Student: An isoleucine on one of the target's helices lies under several binder side chains at once, and I'd like to understand the site around it. The target is a carboxymuconolactone decarboxylase-like domain-containing protein from Pseudomonadota.

Its sequence: MGINYRTINKQAIQKIISVSQHTKSISPHLKALVELRVSQINGCAFCVNLHTTQARELGVESQLLDCLIVWHECQLFSKQDMAALSWAESVTQIASEKHIEDKLETLLTHFNETEAVDLTIIIALMNSLNRIAIGFGDKPLPRT

The starting design, a 76-residue minibinder: STPAEKEAQAARDLVFLMGVVERNGDRHGLSEAEIARTQEILEELLKELAELGLDLDGNVTLAYELYLEAYEKAQQ

The two are predicted to dock like this:
């Protein structure tokens, strides 16, 4: 039983989540992949469950979801999607990233500046929500 | 945005939210009565969201947050 942060400060949580409504240059398909990947990296079970469900509802193919955790090995993702996933890993692990400037340069060969900013906001927002959910012990509801 | 645009957005948000309730209620084993009560609470929560100047606009994460709050309240 975790602290119910969603009730205790509902307004703050709702506003944080709503920020992604301003990142419209990134397609829903790519956003779902990035949110799920960030949640996998951080180990947020609640968020992995939510964003896997979201991705399936958006029509993301099952094989892509199954292989997302090893995206760089499987050759199933477009070069643009791979650049976004690489960037998501670098931003998520930013304190240990040694090559951030090179990673940004690669990203910008696939995305314009507006898209790069929107993508980075999506990544930062997902990291924030992952931290809150993990920190207060949020877990997915079991299916029946 | 204009009053007509706000009304249209509210209608789209409600339709989107009802879909979220149906899918998640089924997966969590809610009876039809529990789903109906959850939907009633969700309509009130959607009004509260609007009072903050926010809307759903297809935001699955935000809709799921509303669903969880309504689900918890329906259990009380």
């Amino acid at each position: 039983m975790g602290i119910n942060y969603r009730t205790i400060n509902k307004q703050a949580i709702q506003k944080i989540i709503s920020v992604s409504q301003h990142t419209k240059s990134i397609s829903p398909h790519l956003k779902a992949l990035v949110e799920l990947r960030v949640s996998q990296i951080n180990g947020c079970a609640f968020c992995v469950n939510l964003h896997t469900t979201q991705a399936r509802e958006l029509g993301v193919e099952s094989q892509l979801l199954d292989c997302l955790i090893v995206w760089h090995e499987c050759q199933l993702f477009s070069k643009q999607d791979m650049a976004a996933l690489s960037w998501a890993e670098s931003v998520t692990q930013i304190a240990s990233e040694k090559h951030i400037e090179d990673k940004l340069e690669t990203l910008l060969t696939h995305f314009n500046e507006t898209e790069a900013v929107d993508l980075t906001i999506i990544i930062a927002l997902m990291n924030s929500l992952n931290r809150i959910a993990i920190g207060f012990g949020d877990k997915p509801l079991p299916r029946t | 945005s204009t009053p007509a645009e706000k009304e249209a957005q509210a209608a789209r948000d409600l339709v989107f939210l009802m879909g979220v309730v149906e899918r998640n209620g089924d997966r969590h084993g809610l009876s039809e009565a529990e789903i109906a009560r959850t939907q009633e609470i969700l309509e009130e929560l959607l009004k509260e969201l609007a009072e903050l100047g926010l809307d759903l606009d297809g935001n699955v994460t935000l809709a799921y947050e509303l669903y969880l709050e309504a689900y918890e309240k329906a259990q009380q």

Tutor: That is target Ile17, which forms a nonpolar patch with Phe46 and Leu50. The binder covers it with helix 3, while helices 1 and 2 and the loops reach the more polar surroundings. All structures and outcomes here are computed, and none is confirmed by experiment.

Student: Following His28 to Arg in binder helix 1, how does binding compare with the starting design?

Tutor: It is predicted to be far worse. Histidine rests against target Leu141, whereas arginine only grazes the stretch from Leu141 to Thr144. A long, positive side chain may be unwelcome beside target Arg143. His28 stays.

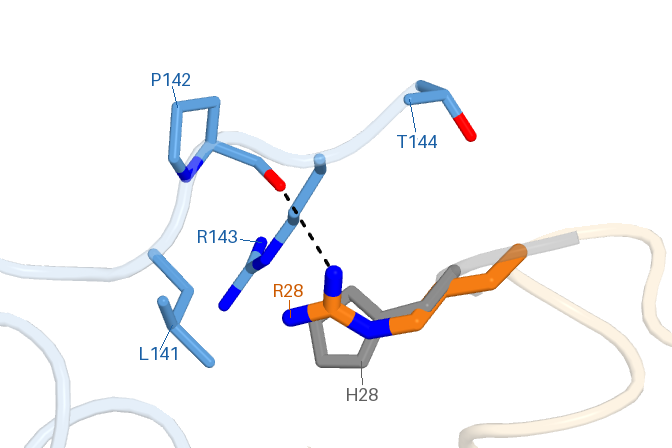
His28 to Arg, with the old side chain in gray overlaid on the new pose, the new one in orange, and target Leu141 through Thr144 in blue. In every panel, a dashed line is a polar contact in that particular model; the text counts only contacts that most of the models share.

Student: Is binding enhanced by Leu52 to Asn in helix 2?

Tutor: No, predicted binding is greatly diminished. Leucine lies against target Gln11. The variant cannot be placed reliably on the target, so blaming the loss of nonpolar packing is only an inference.

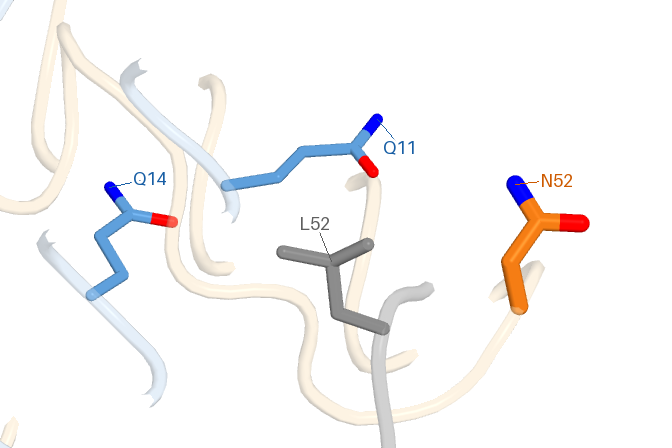
Leu52 to Asn, superimposed on the earlier pose, with target Gln11 and Gln14.

Student: What's the verdict on Asp55 to Thr, in the loop before helix 3?

Tutor: Favorable, with stronger predicted binding. Aspartate hydrogen-bonds to target Gln21 through both backbone and side chain, and threonine keeps only the backbone bond, so the contacts don't explain the gain. This variant becomes the working design.

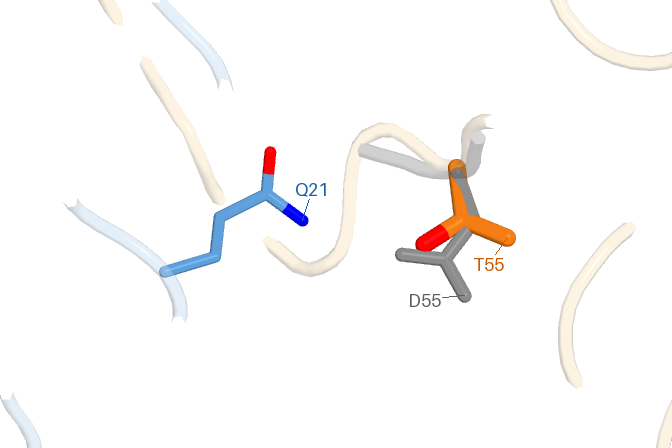
Asp55 to Thr beside target Gln21.

Student: How does Glu65 to Tyr, in helix 3, compare with the working design?

Tutor: It is predicted to bind better and is carried forward. Glutamate touches target Arg6 and Ile17, forming a salt bridge with the arginine. Tyrosine touches both, adds Tyr5, Ile13, Phe46 and Leu50, and hydrogen-bonds to Tyr5. Its ring probably covers the nonpolar patch more fully, while binder Glu72 takes over the salt bridge.

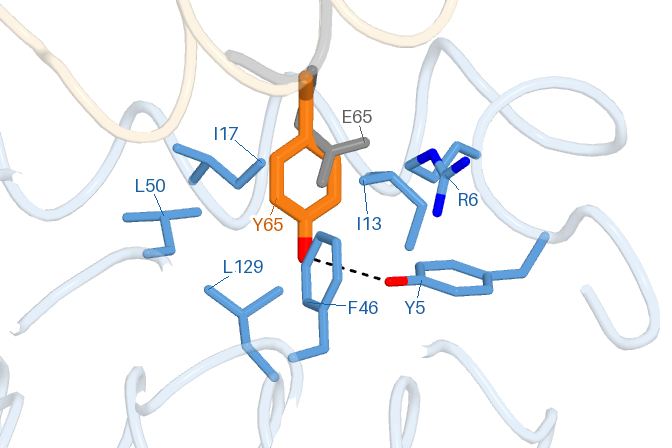
Glu65 to Tyr among target Tyr5, Arg6, Ile13, Ile17, Phe46 and Leu50.

Student: Does Glu72 to Val, further along that helix, enhance binding?

Tutor: No, computed binding falls sharply. Glutamate hydrogen-bonds to target Asn4 and pairs with Arg6, while valine makes no lasting contact. This edge seems to need reach and a polar, negative tip.

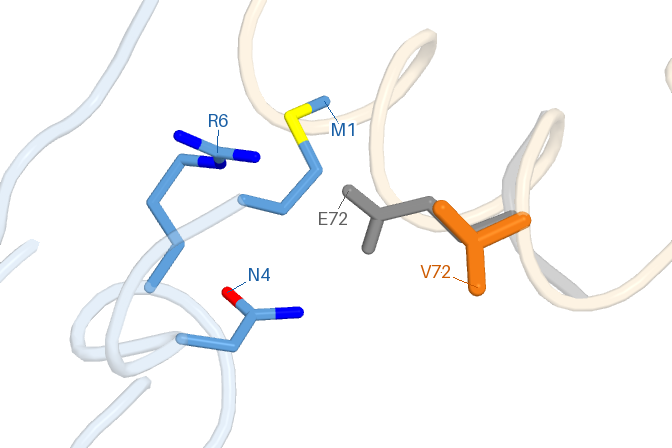
Glu72 to Val with target Met1, Asn4 and Arg6.

Student: What's the verdict on Asn59 to Ser, just before helix 3?

Tutor: Unfavorable, with weaker predicted binding. Asparagine hydrogen-bonds to target Gln21 and the backbone of Ile17. Serine only brushes them, probably because it is too short to bridge the two.

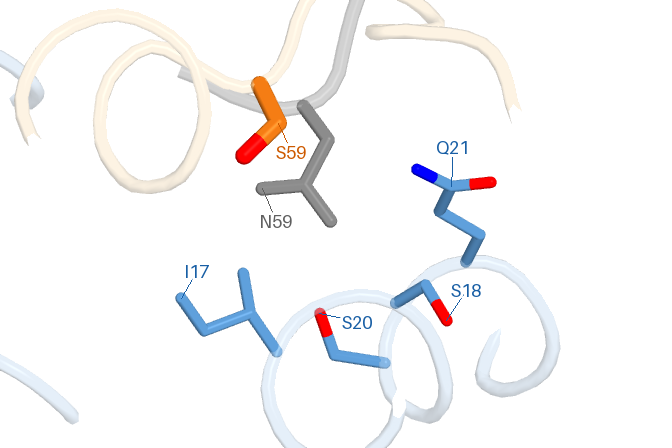
Asn59 to Ser with target Ile17, Ser18, Ser20 and Gln21.

Student: Following Arg23 to Lys in helix 1, how does the binder compare?

Tutor: It is expected to bind comparably. Arginine's salt bridge with target Glu57 gives way to a faint touch, suggesting that this pairing adds little. The working design keeps Arg23.

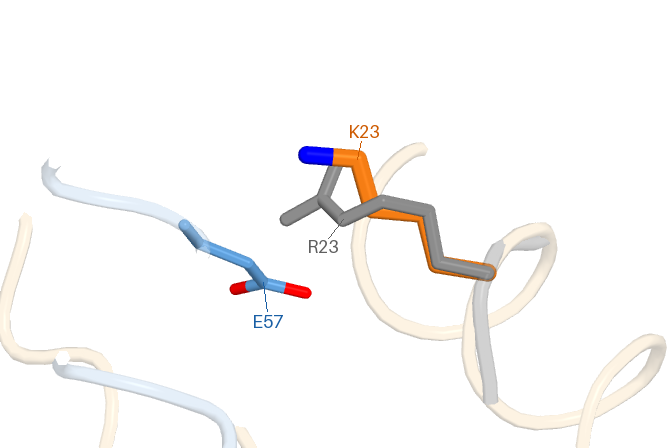
Arg23 to Lys beside target Glu57.

Student: Is binding enhanced by Gly29 to Thr, in the loop after helix 1?

Tutor: No, it is predicted to be much weaker. Glycine's backbone hydrogen bond to target Thr144 disappears, threonine finds no stable partner, and binder Arg27 loses its contacts with target Glu57 and Arg143. The turn may need a backbone shape that glycine adopts most easily.

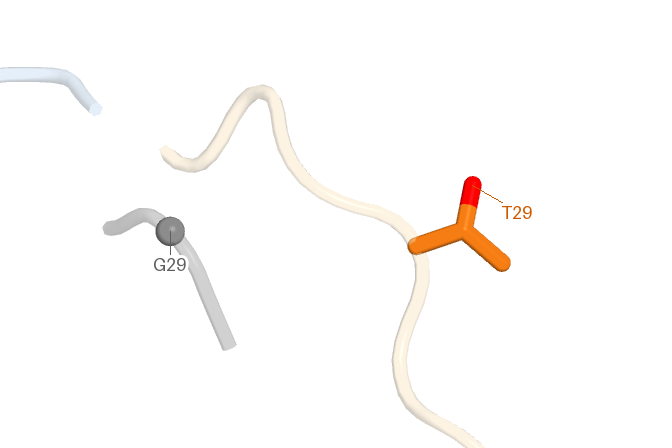
Gly29 to Thr, with the old binder overlaid on the new pose and no target residue near enough to draw.

Student: What's the verdict on His28 to Met?

Tutor: Unfavorable in the prediction, though less so than arginine. Methionine leans on target Leu141 just as histidine does, so the contacts leave the loss unexplained. Perhaps a compact ring fits better than either flexible chain.

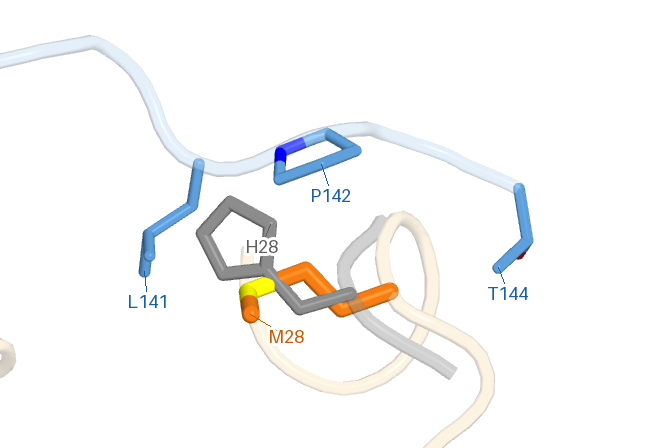
His28 to Met with target Leu141, Pro142 and Thr144.

Student: How does Val60 to Ser, at the start of helix 3, compare?

Tutor: It is modelled to bind better, and Ser60 joins the working design. Valine simply touches target Gln54. Serine also hydrogen-bonds to it, as binder Thr61 now does, so the gain plausibly comes from giving that amide polar partners.

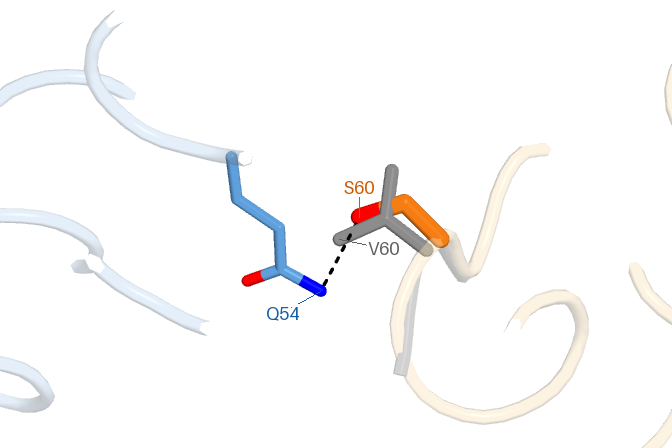
Val60 to Ser beside target Gln54.

Student: Does Ser60 to Tyr enhance binding?

Tutor: No, predicted binding is essentially unaltered. The hydrogen bonds from binder positions 60 and 61 to target Gln54 go, but the ring spreads over target Leu50, Gln54 and Glu57. Broader packing may offset the lost bonds. Ser60 stays.

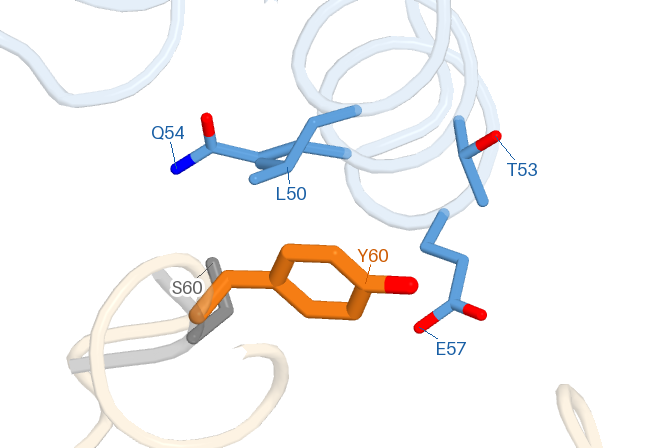
Ser60 to Tyr with target Leu50, Thr53, Gln54 and Glu57.

Student: What's the verdict on Gly29 to Asn?

Tutor: Weaker predicted binding. Asparagine touches target Thr144 but lacks glycine's backbone bond to it. Asparagine tolerates glycine-like backbone angles better than threonine does, which could explain the milder loss.

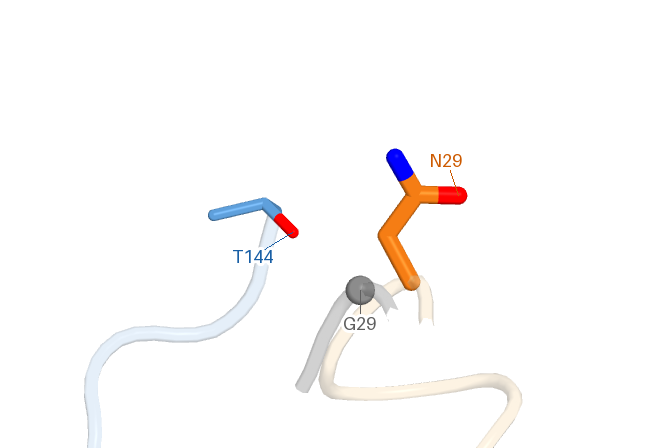
Gly29 to Asn beside target Thr144.

Student: Following Thr61 to Phe in helix 3, how does the binder compare?

Tutor: It is predicted to bind worse. Phenylalanine keeps threonine's contacts with target Ile17 and Leu50 and adds His51, Met126 and Leu129. However, the side chains at binder positions 60 and 61 stop hydrogen-bonding to target Gln54, with only a backbone bond from Ser60 in exchange. The ring may be too bulky to let the helix sit well.

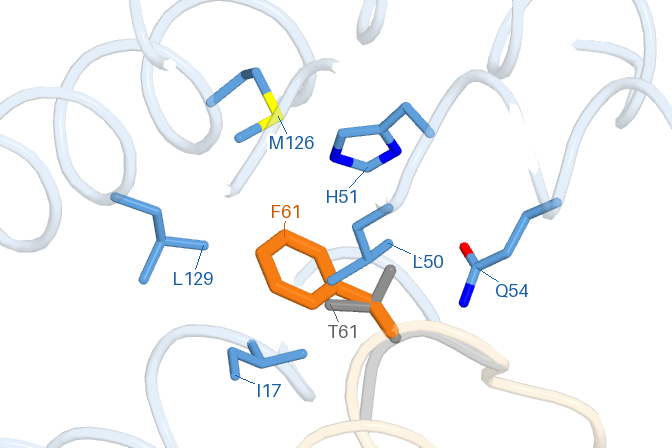
Thr61 to Phe among target Ile17, Leu50, His51, Gln54, Met126 and Leu129.

Student: Is binding enhanced by the neighbouring mutation, Leu62 to Phe?

Tutor: No, computed binding is diminished. Leucine sits against target Gln14 and Ile17. Phenylalanine also reaches Ser18, but binder Leu49 comes off target Gln14 and binder Leu54 off Ser18, as though the ring crowds its neighbours.

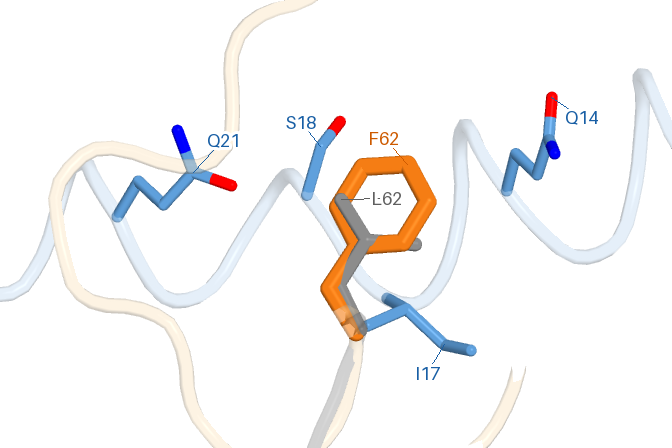
Leu62 to Phe with target Gln14, Ile17, Ser18 and Gln21.

Student: And the verdict on Leu62 to Thr?

Tutor: Unfavorable, with weaker binding expected. Threonine hydrogen-bonds to target Gln14 but leaves Ile17, and binder Asn59 loses its bonds to target Ile17 and Gln21. It seems too small and polar to fill leucine's place.

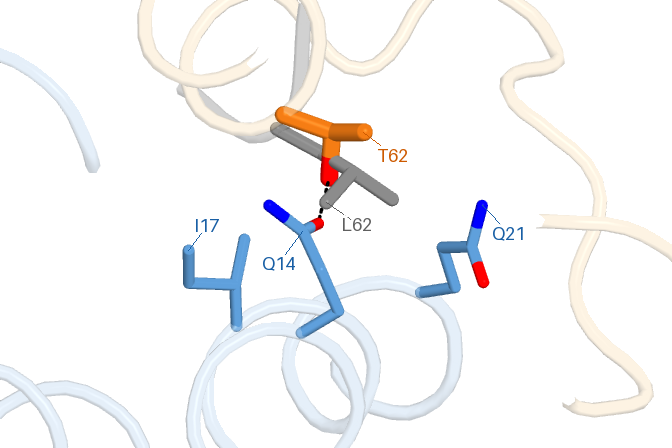
Leu62 to Thr with target Gln14, Ile17 and Gln21.

Student: How does Leu52 to Pro compare with the working design?

Tutor: It is predicted to bind far worse. Leucine here spans target Gln11, Gln14 and Lys15, and proline holds none of them. Binder Ala50 gains contacts, but Leu49 and Leu54 leave target Gln14, and binder Glu48 parts from target Lys10. Proline, lacking a backbone NH, probably distorts helix 2.

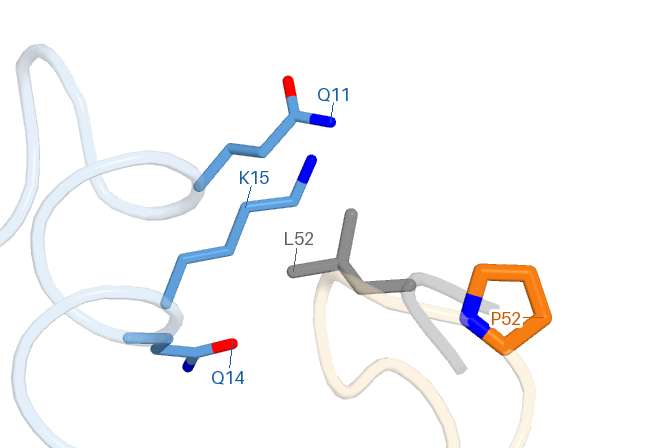
Leu52 to Pro with target Gln11, Gln14 and Lys15.

Student: Does Leu56 to Tyr, in the loop before helix 3, enhance binding?

Tutor: No, modelled binding is diminished. Leucine only skims target Gln21, and tyrosine has no steady partner. The effect looks indirect, through a shifted loop: binder Asp57 gains hydrogen bonds, while Thr55 loses its bond to target Gln21 and Asn59 its bond to target Ile17.

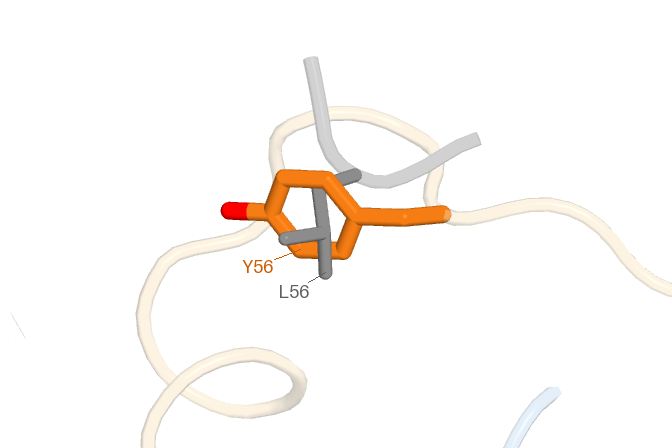
Leu56 to Tyr, with the old binder overlaid on the new pose and no target residue within drawing range.

Student: What's the verdict on Leu62 to Tyr?

Tutor: Much weaker predicted binding. Tyrosine still meets target Gln14 and Ile17, but binder Leu49 and Leu54 lose the same contacts as with phenylalanine, and the backbone of binder Thr55 switches from target Gln21 to Gln14. The added hydroxyl may worsen an already tight fit.

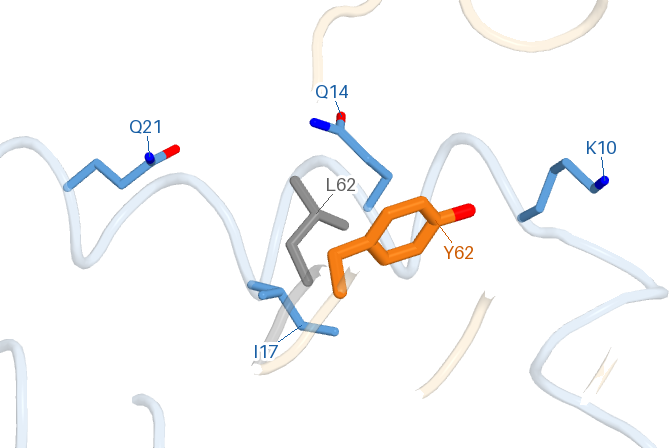
Leu62 to Tyr with target Lys10, Gln14, Ile17 and Gln21.

Student: Following Glu48 to Gln in helix 2, how does the binder compare?

Tutor: It is predicted to bind about as well. The salt bridge with target Lys10 becomes a hydrogen bond, so a neutral polar partner appears sufficient. Glu48 stays.

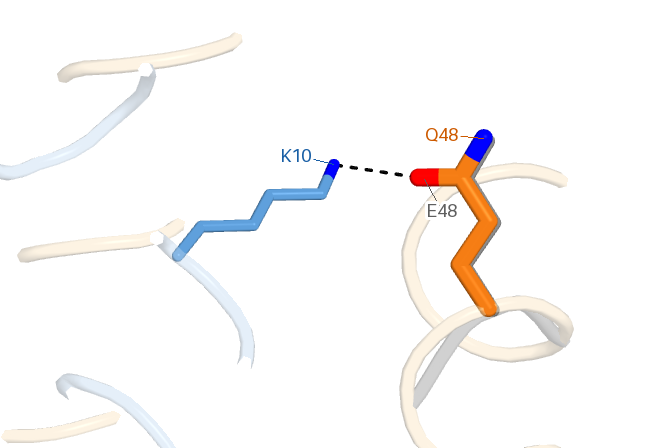
Glu48 to Gln beside target Lys10.

Student: Which design ranks highest overall?

Tutor: The one carrying Asp55 to Thr, Val60 to Ser and Glu65 to Tyr. It is predicted to bind far better than the start, with a confidently modelled interface.

Its sequence: STPAEKEAQAARDLVFLMGVVERNGDRHGLSEAEIARTQEILEELLKELAELGLTLDGNSTLAYYLYLEAYEKAQQ

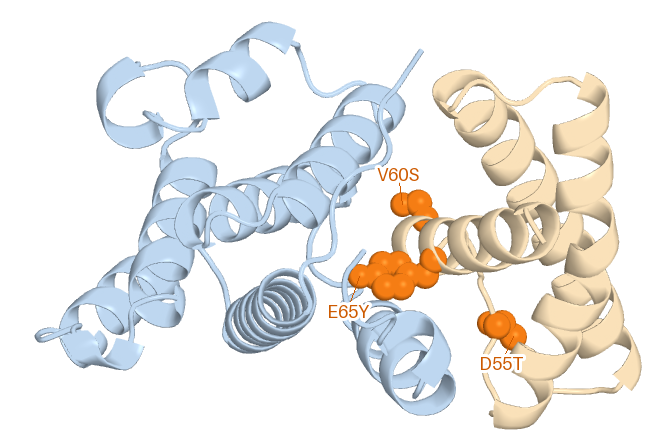
The whole final complex, with the target pale blue, the binder pale orange and the side chains that differ from the start as orange spheres.

Student: So what does this target want from a binder?

Tutor: The predictions favor a helix that covers target Ile17, Phe46 and Leu50 with well-sized side chains: tyrosine at binder position 65, leucine at 62 and the smaller threonine at 61. On the flanks, they favor binder Leu52 against target Gln11, Gln14 and Lys15, and binder His28 against target Leu141.

Around that packing, they favor polar partners: binder Glu72 for target Asn4 and Arg6, Asn59 for target Gln21 and the Ile17 backbone, and Ser60 for target Gln54, though tyrosine does about as well there. In the loops they prefer Gly29, and threonine over aspartate at 55. Positions 23 and 48 tolerate the conservative swaps tried.

They disfavor aromatic rings at binder positions 56, 61 and 62, shorter side chains at 59, 62 and 72, long flexible ones at 28, asparagine or proline at 52, and replacing the glycine at 29. Touching more of the target does not by itself improve predicted binding, especially when neighbouring residues lose their contacts.